Researcher: A phenylalanine on a strand of the target, a DUF1652 domain-containing protein from Pseudomonas, has nanobody side chains gathered around it. How do these chains meet?

Target: MISTLELRHIIESAFLPLSCTCRVNPDGYLSVQIFDQPSGRVDLFVTGISTTELVSSSAICSLVSELRAELQAGRDNLHIKKPISMAS

Starting nanobody: QVQLVETGGGLVQPGGSLRLSCTASGFTFSTATMNWVRQAPGKGLEWLSGITGRSGRAYYADSVKGRFTISRDNAKNTLYLQMNSLQPDDTAVYFCAKSLYDNDSGSRRYVLVIWGQGTQVTVSS

This is the structural model for those sequences.
């Protein structure tokens, strides 16, 4: 079984060189924040990701592919001021 | 074209109440899943609440459940957040955000891609 630490590291590493913070919330769901390093602006924020289905490498790869597509879809709004991420 | 504008922020004393509004344009508001997110000074983003478009189902983070109420008026293309029992820890910039998907299937996965400019809420005596 993959641990939550391993899961977070896999997802965060998949977005290098972009900055990605992946957290398990108190309700047990995953959230992912992807931000642009030079500006610090948040390019994508996803919440409510169920971890019960993230039990195989193919499921994790599918999640990463979805996040990449969603990141691109949000690109049209980069001209609008967005929250500034606090890097941890 | 797509625009979200938050209003209603300000300075309020502890224990007070405030209602935020978010006016939307450039998309079909009535079917869109809408959200409130805040960012406290020196902190990351915190999702607070979401409301689905067609079914009007509301969801809340545990940190605000019972104190905050999300609502929408589709005739006015406006999203609301009623905030009661405010405390200094609620001090933040509050953002209105549109989900990429319309979550009416009951999914709680919110992909926030369109954001307003935010409105400052300060809770201080």
């Amino acid at each position: 079984m993959i641990s939550t630490l391993e899961l977070r590291h896999i997802i965060e590493s998949a977005f290098l060189p972009l900055s990605c913070t992946c957290r398990v919330n108190p309700d047990g769901y995953l959230s992912v924040q992807i931000f642009d390093q030079p500006s610090g602006r948040v390019d994508l924020f996803v919440t409510g990701i169920s971890t019960t289905e993230l039990v195989s490498s193919s499921a994790i790869c599918s999640l990463v592919s979805e996040l990449r597509a969603e990141l691109q879809a949000g690109r049209d709004n980069l001209h609008i001021k967005k929250p500034i991420s606090m890097a941890s | 074209q797509v625009q979200l504008v938050e209003t209603g922020g300000g300075l309020v004393q502890p224990g007070g109440s405030l209602r935020l509004s978010c006016t939307a344009s450039g998309f079909t508001f009535s079917t869109a899943t809408m959200n409130w997110v805040r960012q406290a000074p020196g902190k990351g983003l915190e999702w607070l609440s979401g409301i689905t478009g067609r079914s009007g189902r509301a969801y809340y983070a545990d940190s605000v459940k019972g104190r905050f109420t999300i609502s929408r008026d589709n005739a006015k293309n406006t999203l609301y957040l009623q905030m009661n029992s405010l405390q200094p820890d609620d001090t933040a910039v509050y953002f209105c955000a549109k989900s990429l998907y319309d979550n009416d299937s009951g999914s709680r996965r919110y992909v926030l891609v369109i954001w307003g400019q935010g409105t400052q809420v300060t809770v201080s005596s």

Modeller: The structures and binding changes here are all computed, not measured. Numbering runs sequentially along each chain, with no antibody scheme.

That phenylalanine is F45, covered by binder framework residues V37, L45, W47 and W115. The binder's CDR3 loop runs along the same strand, with Y110 and L112 forming backbone hydrogen bonds to target T47 and F45. Also in CDR3, R109 makes salt bridges to E66 and E70 on a target helix, while binder L100, Y101 and V111 rest against E70. Each candidate is built on the template, the best design so far.

Researcher: What happens with the binder swaps R109Y and V111N?

Modeller: They give a large predicted loss. R109 lies against target V46 and I49 while pairing with the glutamates, and V111 touches target V46 and E70. The candidate cannot be placed reliably, but removing a positive charge and putting a polar amide beside a valine could both hurt.

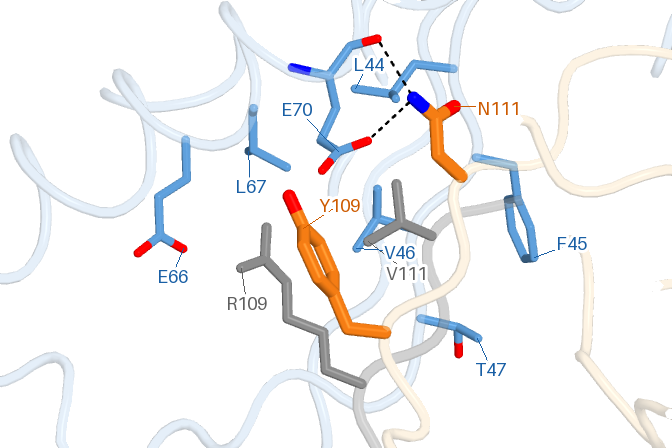
R109Y and V111N near target V46, E66 and E70, with old side chains gray, new ones orange and target residues blue. Throughout, dashed lines are the polar contacts of just the one model drawn; some don't hold up in repeat predictions, and the text doesn't count them.

Researcher: And Y101R with I114A, both in CDR3?

Modeller: That pair is predicted to diminish binding. Y101 hydrogen-bonds to target E70, whereas arginine finds no lasting partner despite its complementary charge. Neither residue at 114 holds a contact, and the binder shifts. Losing the tyrosine seems the likelier cause, though it is not isolated.

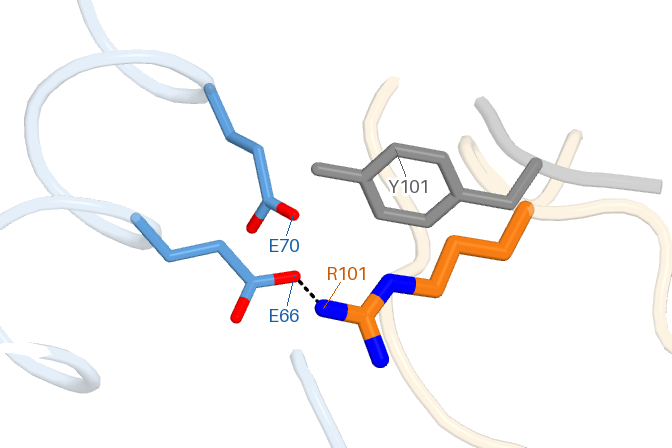
Y101R beside target E66 and E70.

Researcher: What about Y101V with V113H?

Modeller: A predicted loss. Valine is short, lacks a hydroxyl and gives up the tyrosine's hold on target E70. Further along CDR3, H113 touches target G74 just as V113 does, so the contacts point more toward position 101.

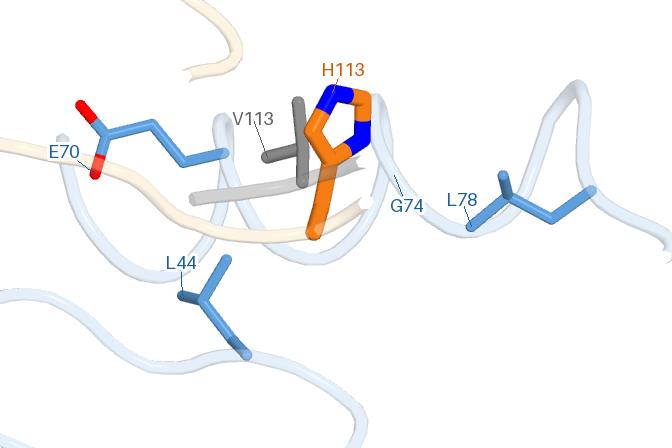
V113H near target L44, G74 and L78.

Researcher: Suppose L100F comes with Y101F?

Modeller: The predicted loss is large. In the template, L100 sits against target E70 and A73, and Y101 bonds to E70. No dependable arrangement emerges for the candidate. A ring at 100 may crowd the helix, and phenylalanine at 101 has no hydroxyl to offer.

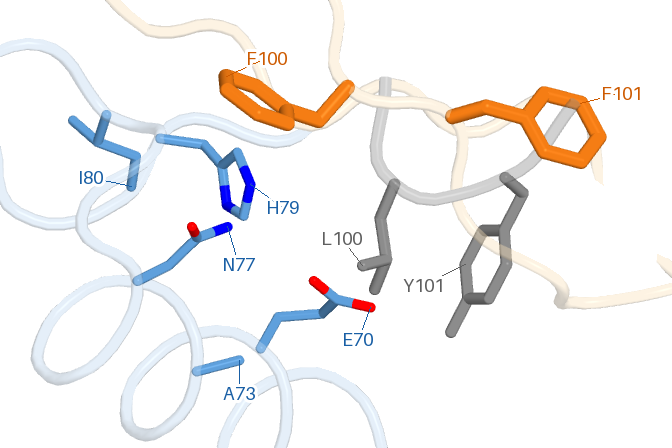
L100F and Y101F near target E70, A73 and I80.

Researcher: How does A32H, in CDR1, fare with L100P?

Modeller: It is predicted to diminish binding greatly. A32 has no stable contact to lose, while L100 leans on the target helix. Proline could distort CDR3, but the binder's placement is uncertain and histidine may contribute too.

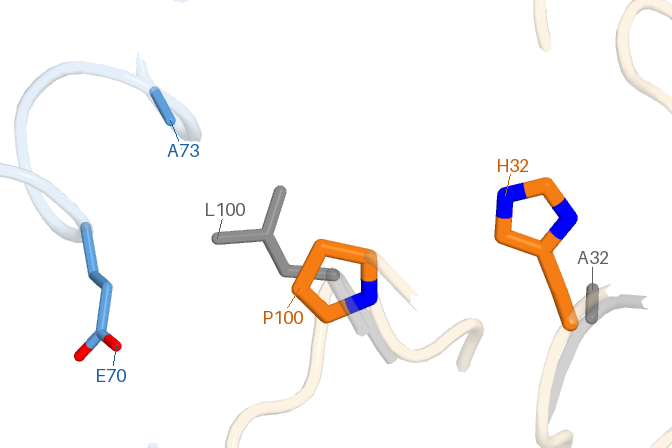
L100P and A32H laid onto the template's pose, with target E70 and A73.

Researcher: What do R109H and V111R do?

Modeller: They bring a large predicted loss, with no trustworthy pose. Histidine is shorter than R109 and mostly neutral, so it probably cannot sustain the salt bridges. Arginine at 111 supplies a charge, but may fit poorly where valine meets target V46.

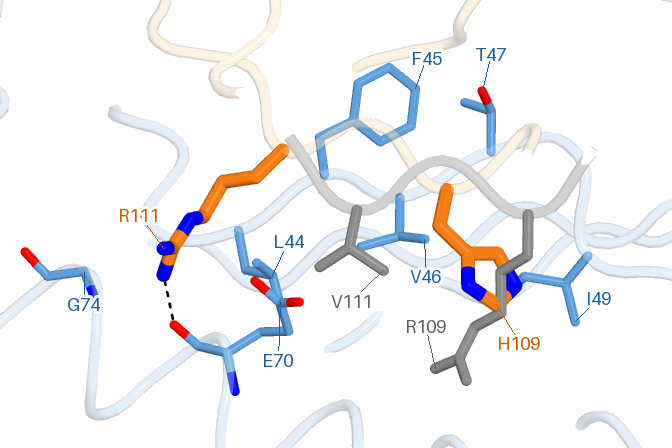
R109H and V111R near target V46, I49 and E70.

Researcher: And R109Y paired with L112W?

Modeller: Again the predicted loss is large, and the new contacts are unresolved. Tyrosine cannot replace the charge pairing of R109, and tryptophan may be too bulky where L112 meets target F45. The starting nanobody remains the template.

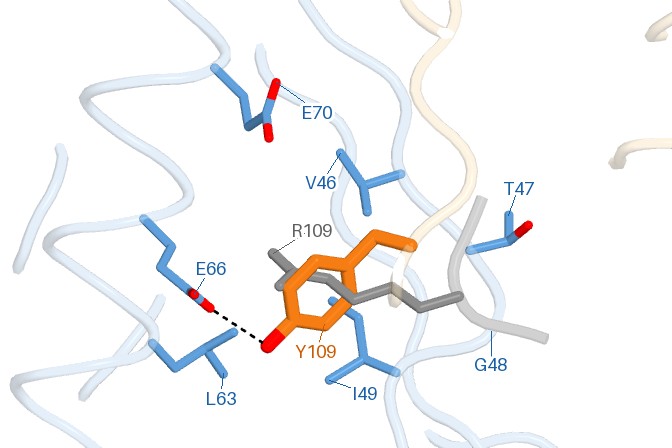
R109Y among target V46, I49, E66 and E70.

Researcher: What comes of A32S with Y110S?

Modeller: A predicted gain, and both swaps enter the template. Position 32 still has no steady partner. S110 keeps the backbone bond to target T47, which evidently needs no aromatic ring. The binder shifts, bringing its L100 against target I80 and its R108 into a salt bridge with target D27. Those contacts may explain the gain, though neither swap can be credited alone.

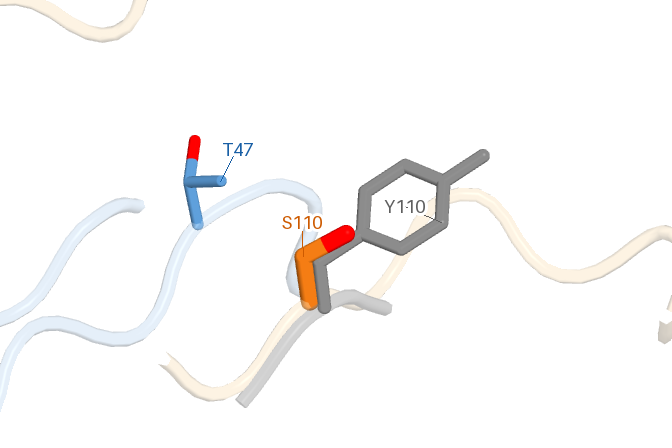
Y110S beside target T47.

Researcher: How about L100R and L112F?

Modeller: They are predicted to diminish binding. R100 trades leucine's packing on target E70, A73 and I80 for a salt bridge to E70. F112 keeps its hold on target F45 and also reaches T47. However, the pose moves, and binder R109 loses target V46 and its own bridge to E70. The arginines may be competing for that glutamate.

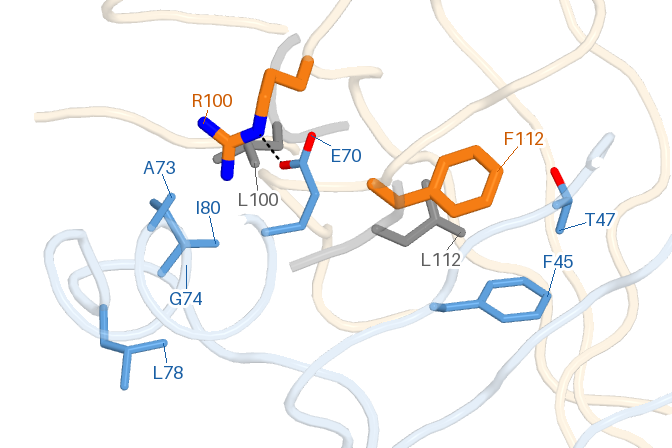
L100R and L112F near target F45, T47, E70 and A73.

Researcher: What of S105T and S110N, both in CDR3?

Modeller: These are predicted to boost binding, and both carry forward. Neither residue at 105 engages the target steadily, and N110 makes the same backbone bond to target T47 as serine. The pose changes, but the contacts do not explain the gain.

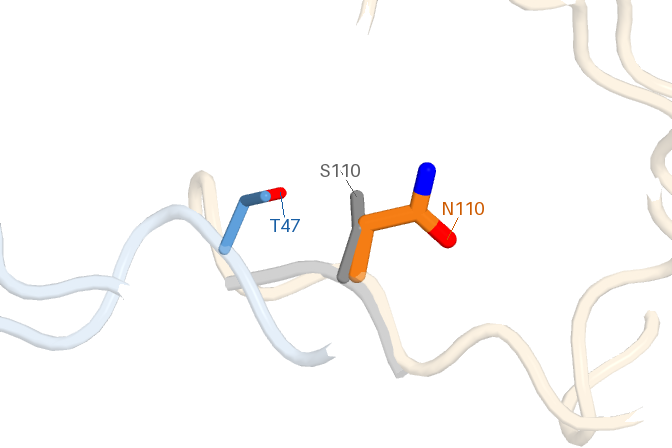
S110N beside target T47.

Researcher: Where do L100W and R109D lead?

Modeller: To a large predicted loss, without a credible pose. Aspartate puts a negative charge where R109 pairs with target E66 and E70, so repulsion is plausible. Tryptophan may also overfill the place leucine occupies against target E70 and A73.

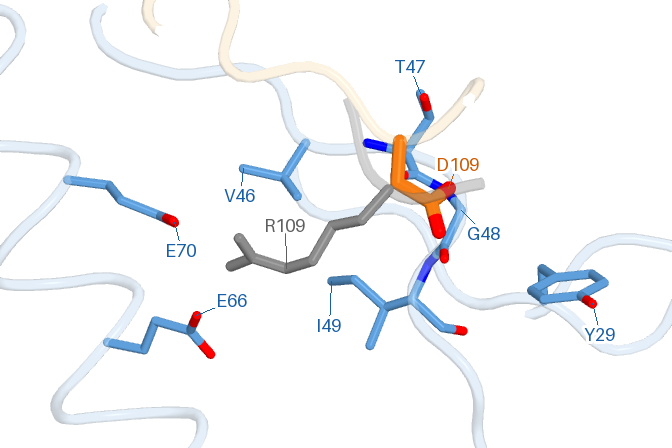
R109D laid onto the template's pose, near target V46, E66 and E70.

Researcher: And L112P together with V113H?

Modeller: This candidate is predicted to diminish binding sharply. Proline still touches target F45 but loses the backbone bond, consistent with its missing amide hydrogen. H113 exchanges valine's contact with target G74 for a hydrogen bond to N77 and packing against I80. The shifted binder also gains contacts around target T47 and G48, but its Y101 lets go of E70 and its R109 leaves V46. The additions apparently cannot compensate.

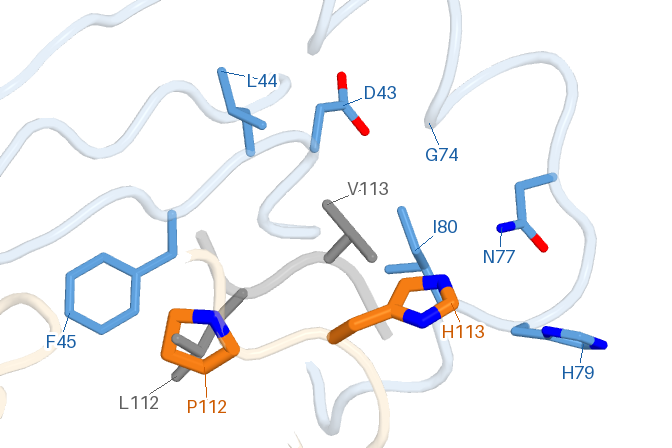
V113H and L112P near target F45, G74, N77 and I80.

Researcher: What is the outcome for N110R with V113G?

Modeller: A predicted gain, making this the template. R110 keeps the backbone pairing with target T47 and adds further hydrogen bonding there. Where valine rests on target G74, glycine only grazes D43, L44 and G74. Framework residues V2, Q39 and F95 now meet target N77, F35 and V42 respectively, although binder R109 stops packing against E66. Removing a side chain may let the framework settle closer, but the swaps' effects cannot be separated.

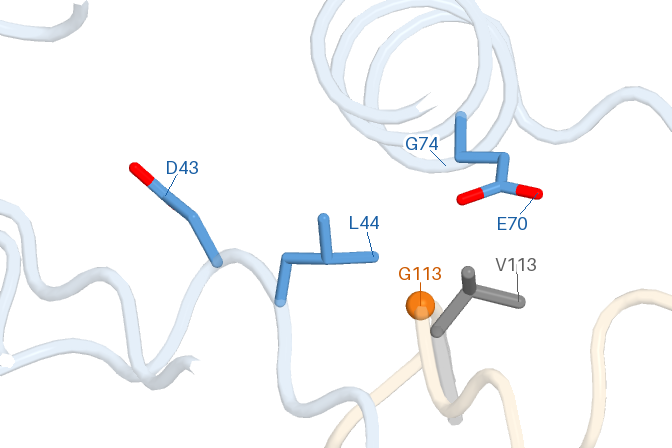
V113G near target D43, L44 and G74.

Researcher: How do L100N and R110Y compare with that?

Modeller: They show a large predicted loss, and the binder has no well-defined position. Asparagine replaces the nonpolar side chain lying against target E70, while tyrosine may forfeit the extra bonding of R110 to target T47. Either could matter.

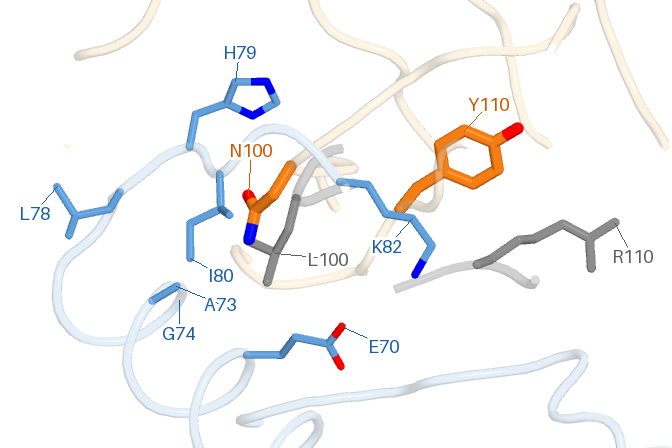
R110Y and L100N laid onto the template's pose, with target E70, A73 and I80.

Researcher: And L100N with L112K?

Modeller: Another large predicted loss. The leucines lie against target E70 and F45, and the candidate's contacts cannot be assigned with confidence. Polar or charged replacements probably cover those surfaces less well.

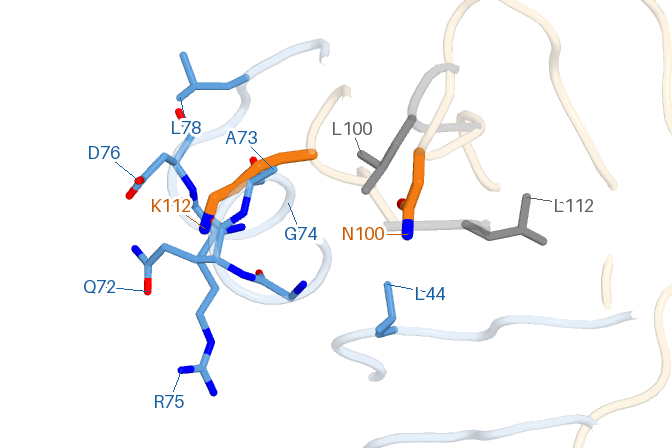
L100N and L112K laid onto the template's pose, with target L44, A73 and G74.

Researcher: What follows from R110N and L112T?

Modeller: They are predicted to diminish binding greatly. Both positions keep their backbone pairing, but N110 lacks the extra bonding to target T47, and T112 replaces leucine's packing on target F45 with a hydrogen bond to its backbone. Binder V2 loses target N77, and binder Q39 and L45 lose F35. Although binder W47 gains F45 and L100 gains G74, this suggests that strand hydrogen bonds need nonpolar packing alongside them.

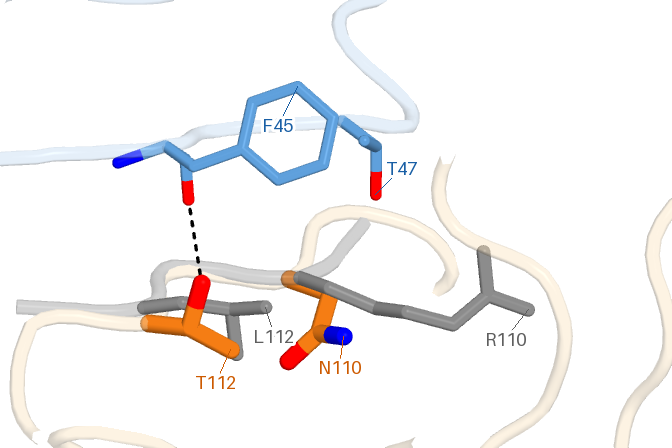
R110N and L112T beside target F45 and T47.

Researcher: What about L112F with G113E?

Modeller: The result is a predicted loss. F112 preserves leucine's bond and packing with target F45, and E113 presses on target G74, which glycine only brushes. The binder moves, its R109 regaining packing on E66 while its Q39, L45 and F95 lose contacts with target F35 or V42. Added bulk at either position may push the framework away.

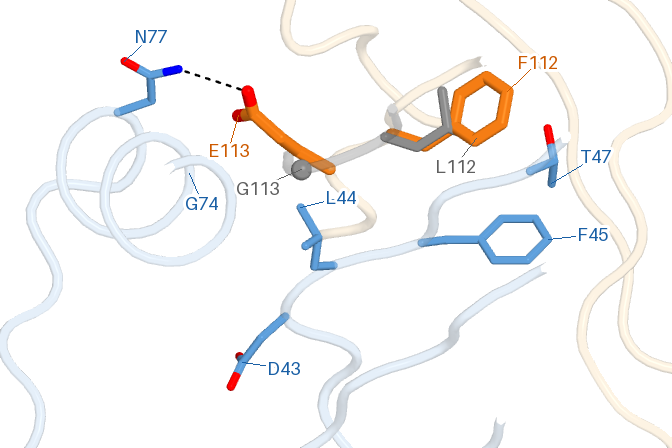
L112F and G113E near target L44, F45 and G74.

Researcher: Which design comes out best overall?

Modeller: The template carrying A32S, S105T, Y110R and V113G relative to the start. Together they give a large predicted gain, with a confidently modelled interface.

Final nanobody: QVQLVETGGGLVQPGGSLRLSCTASGFTFSTSTMNWVRQAPGKGLEWLSGITGRSGRAYYADSVKGRFTISRDNAKNTLYLQMNSLQPDDTAVYFCAKSLYDNDTGSRRRVLGIWGQGTQVTVSS

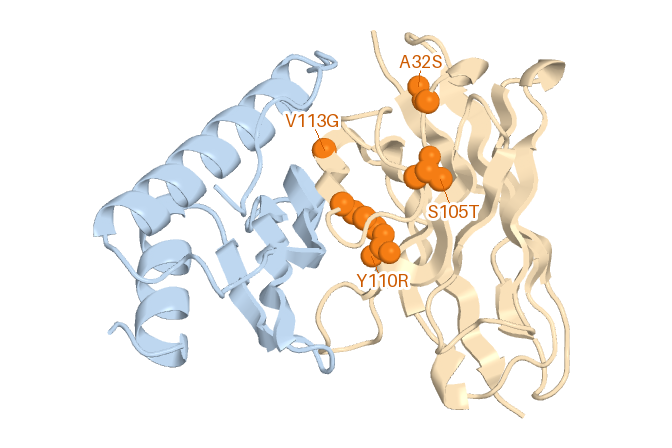
The whole final complex, with the target pale blue, the binder pale orange and side chains that differ from the start as orange spheres.

Researcher: So what does this target want from a binder?

Modeller: The predictions favor a CDR3 that holds strand and helix together, though paired swaps make each position's preference an inference. On the strand, binder positions 110 and 112 pair through their backbones with target T47 and F45, while L112 and the hydrophobic framework cover the F45 ring. At the helix, binder R109 offers a long, positive side chain to target E66 and E70, Y101 offers a ring and hydroxyl to E70, and L100 and V111 provide modestly sized nonpolar surfaces.

There is more freedom at binder position 110, where several side chains keep the backbone bond. The favored combination is arginine there and glycine at 113, with the framework reaching target F35 and V42 and binder R108 pairing with target D27. The predictions argue against removing the charge at 109 or the tyrosine at 101, adding bulk at 113, making 111 polar, and replacing the leucines at 100 and 112 with proline, aromatic or polar residues.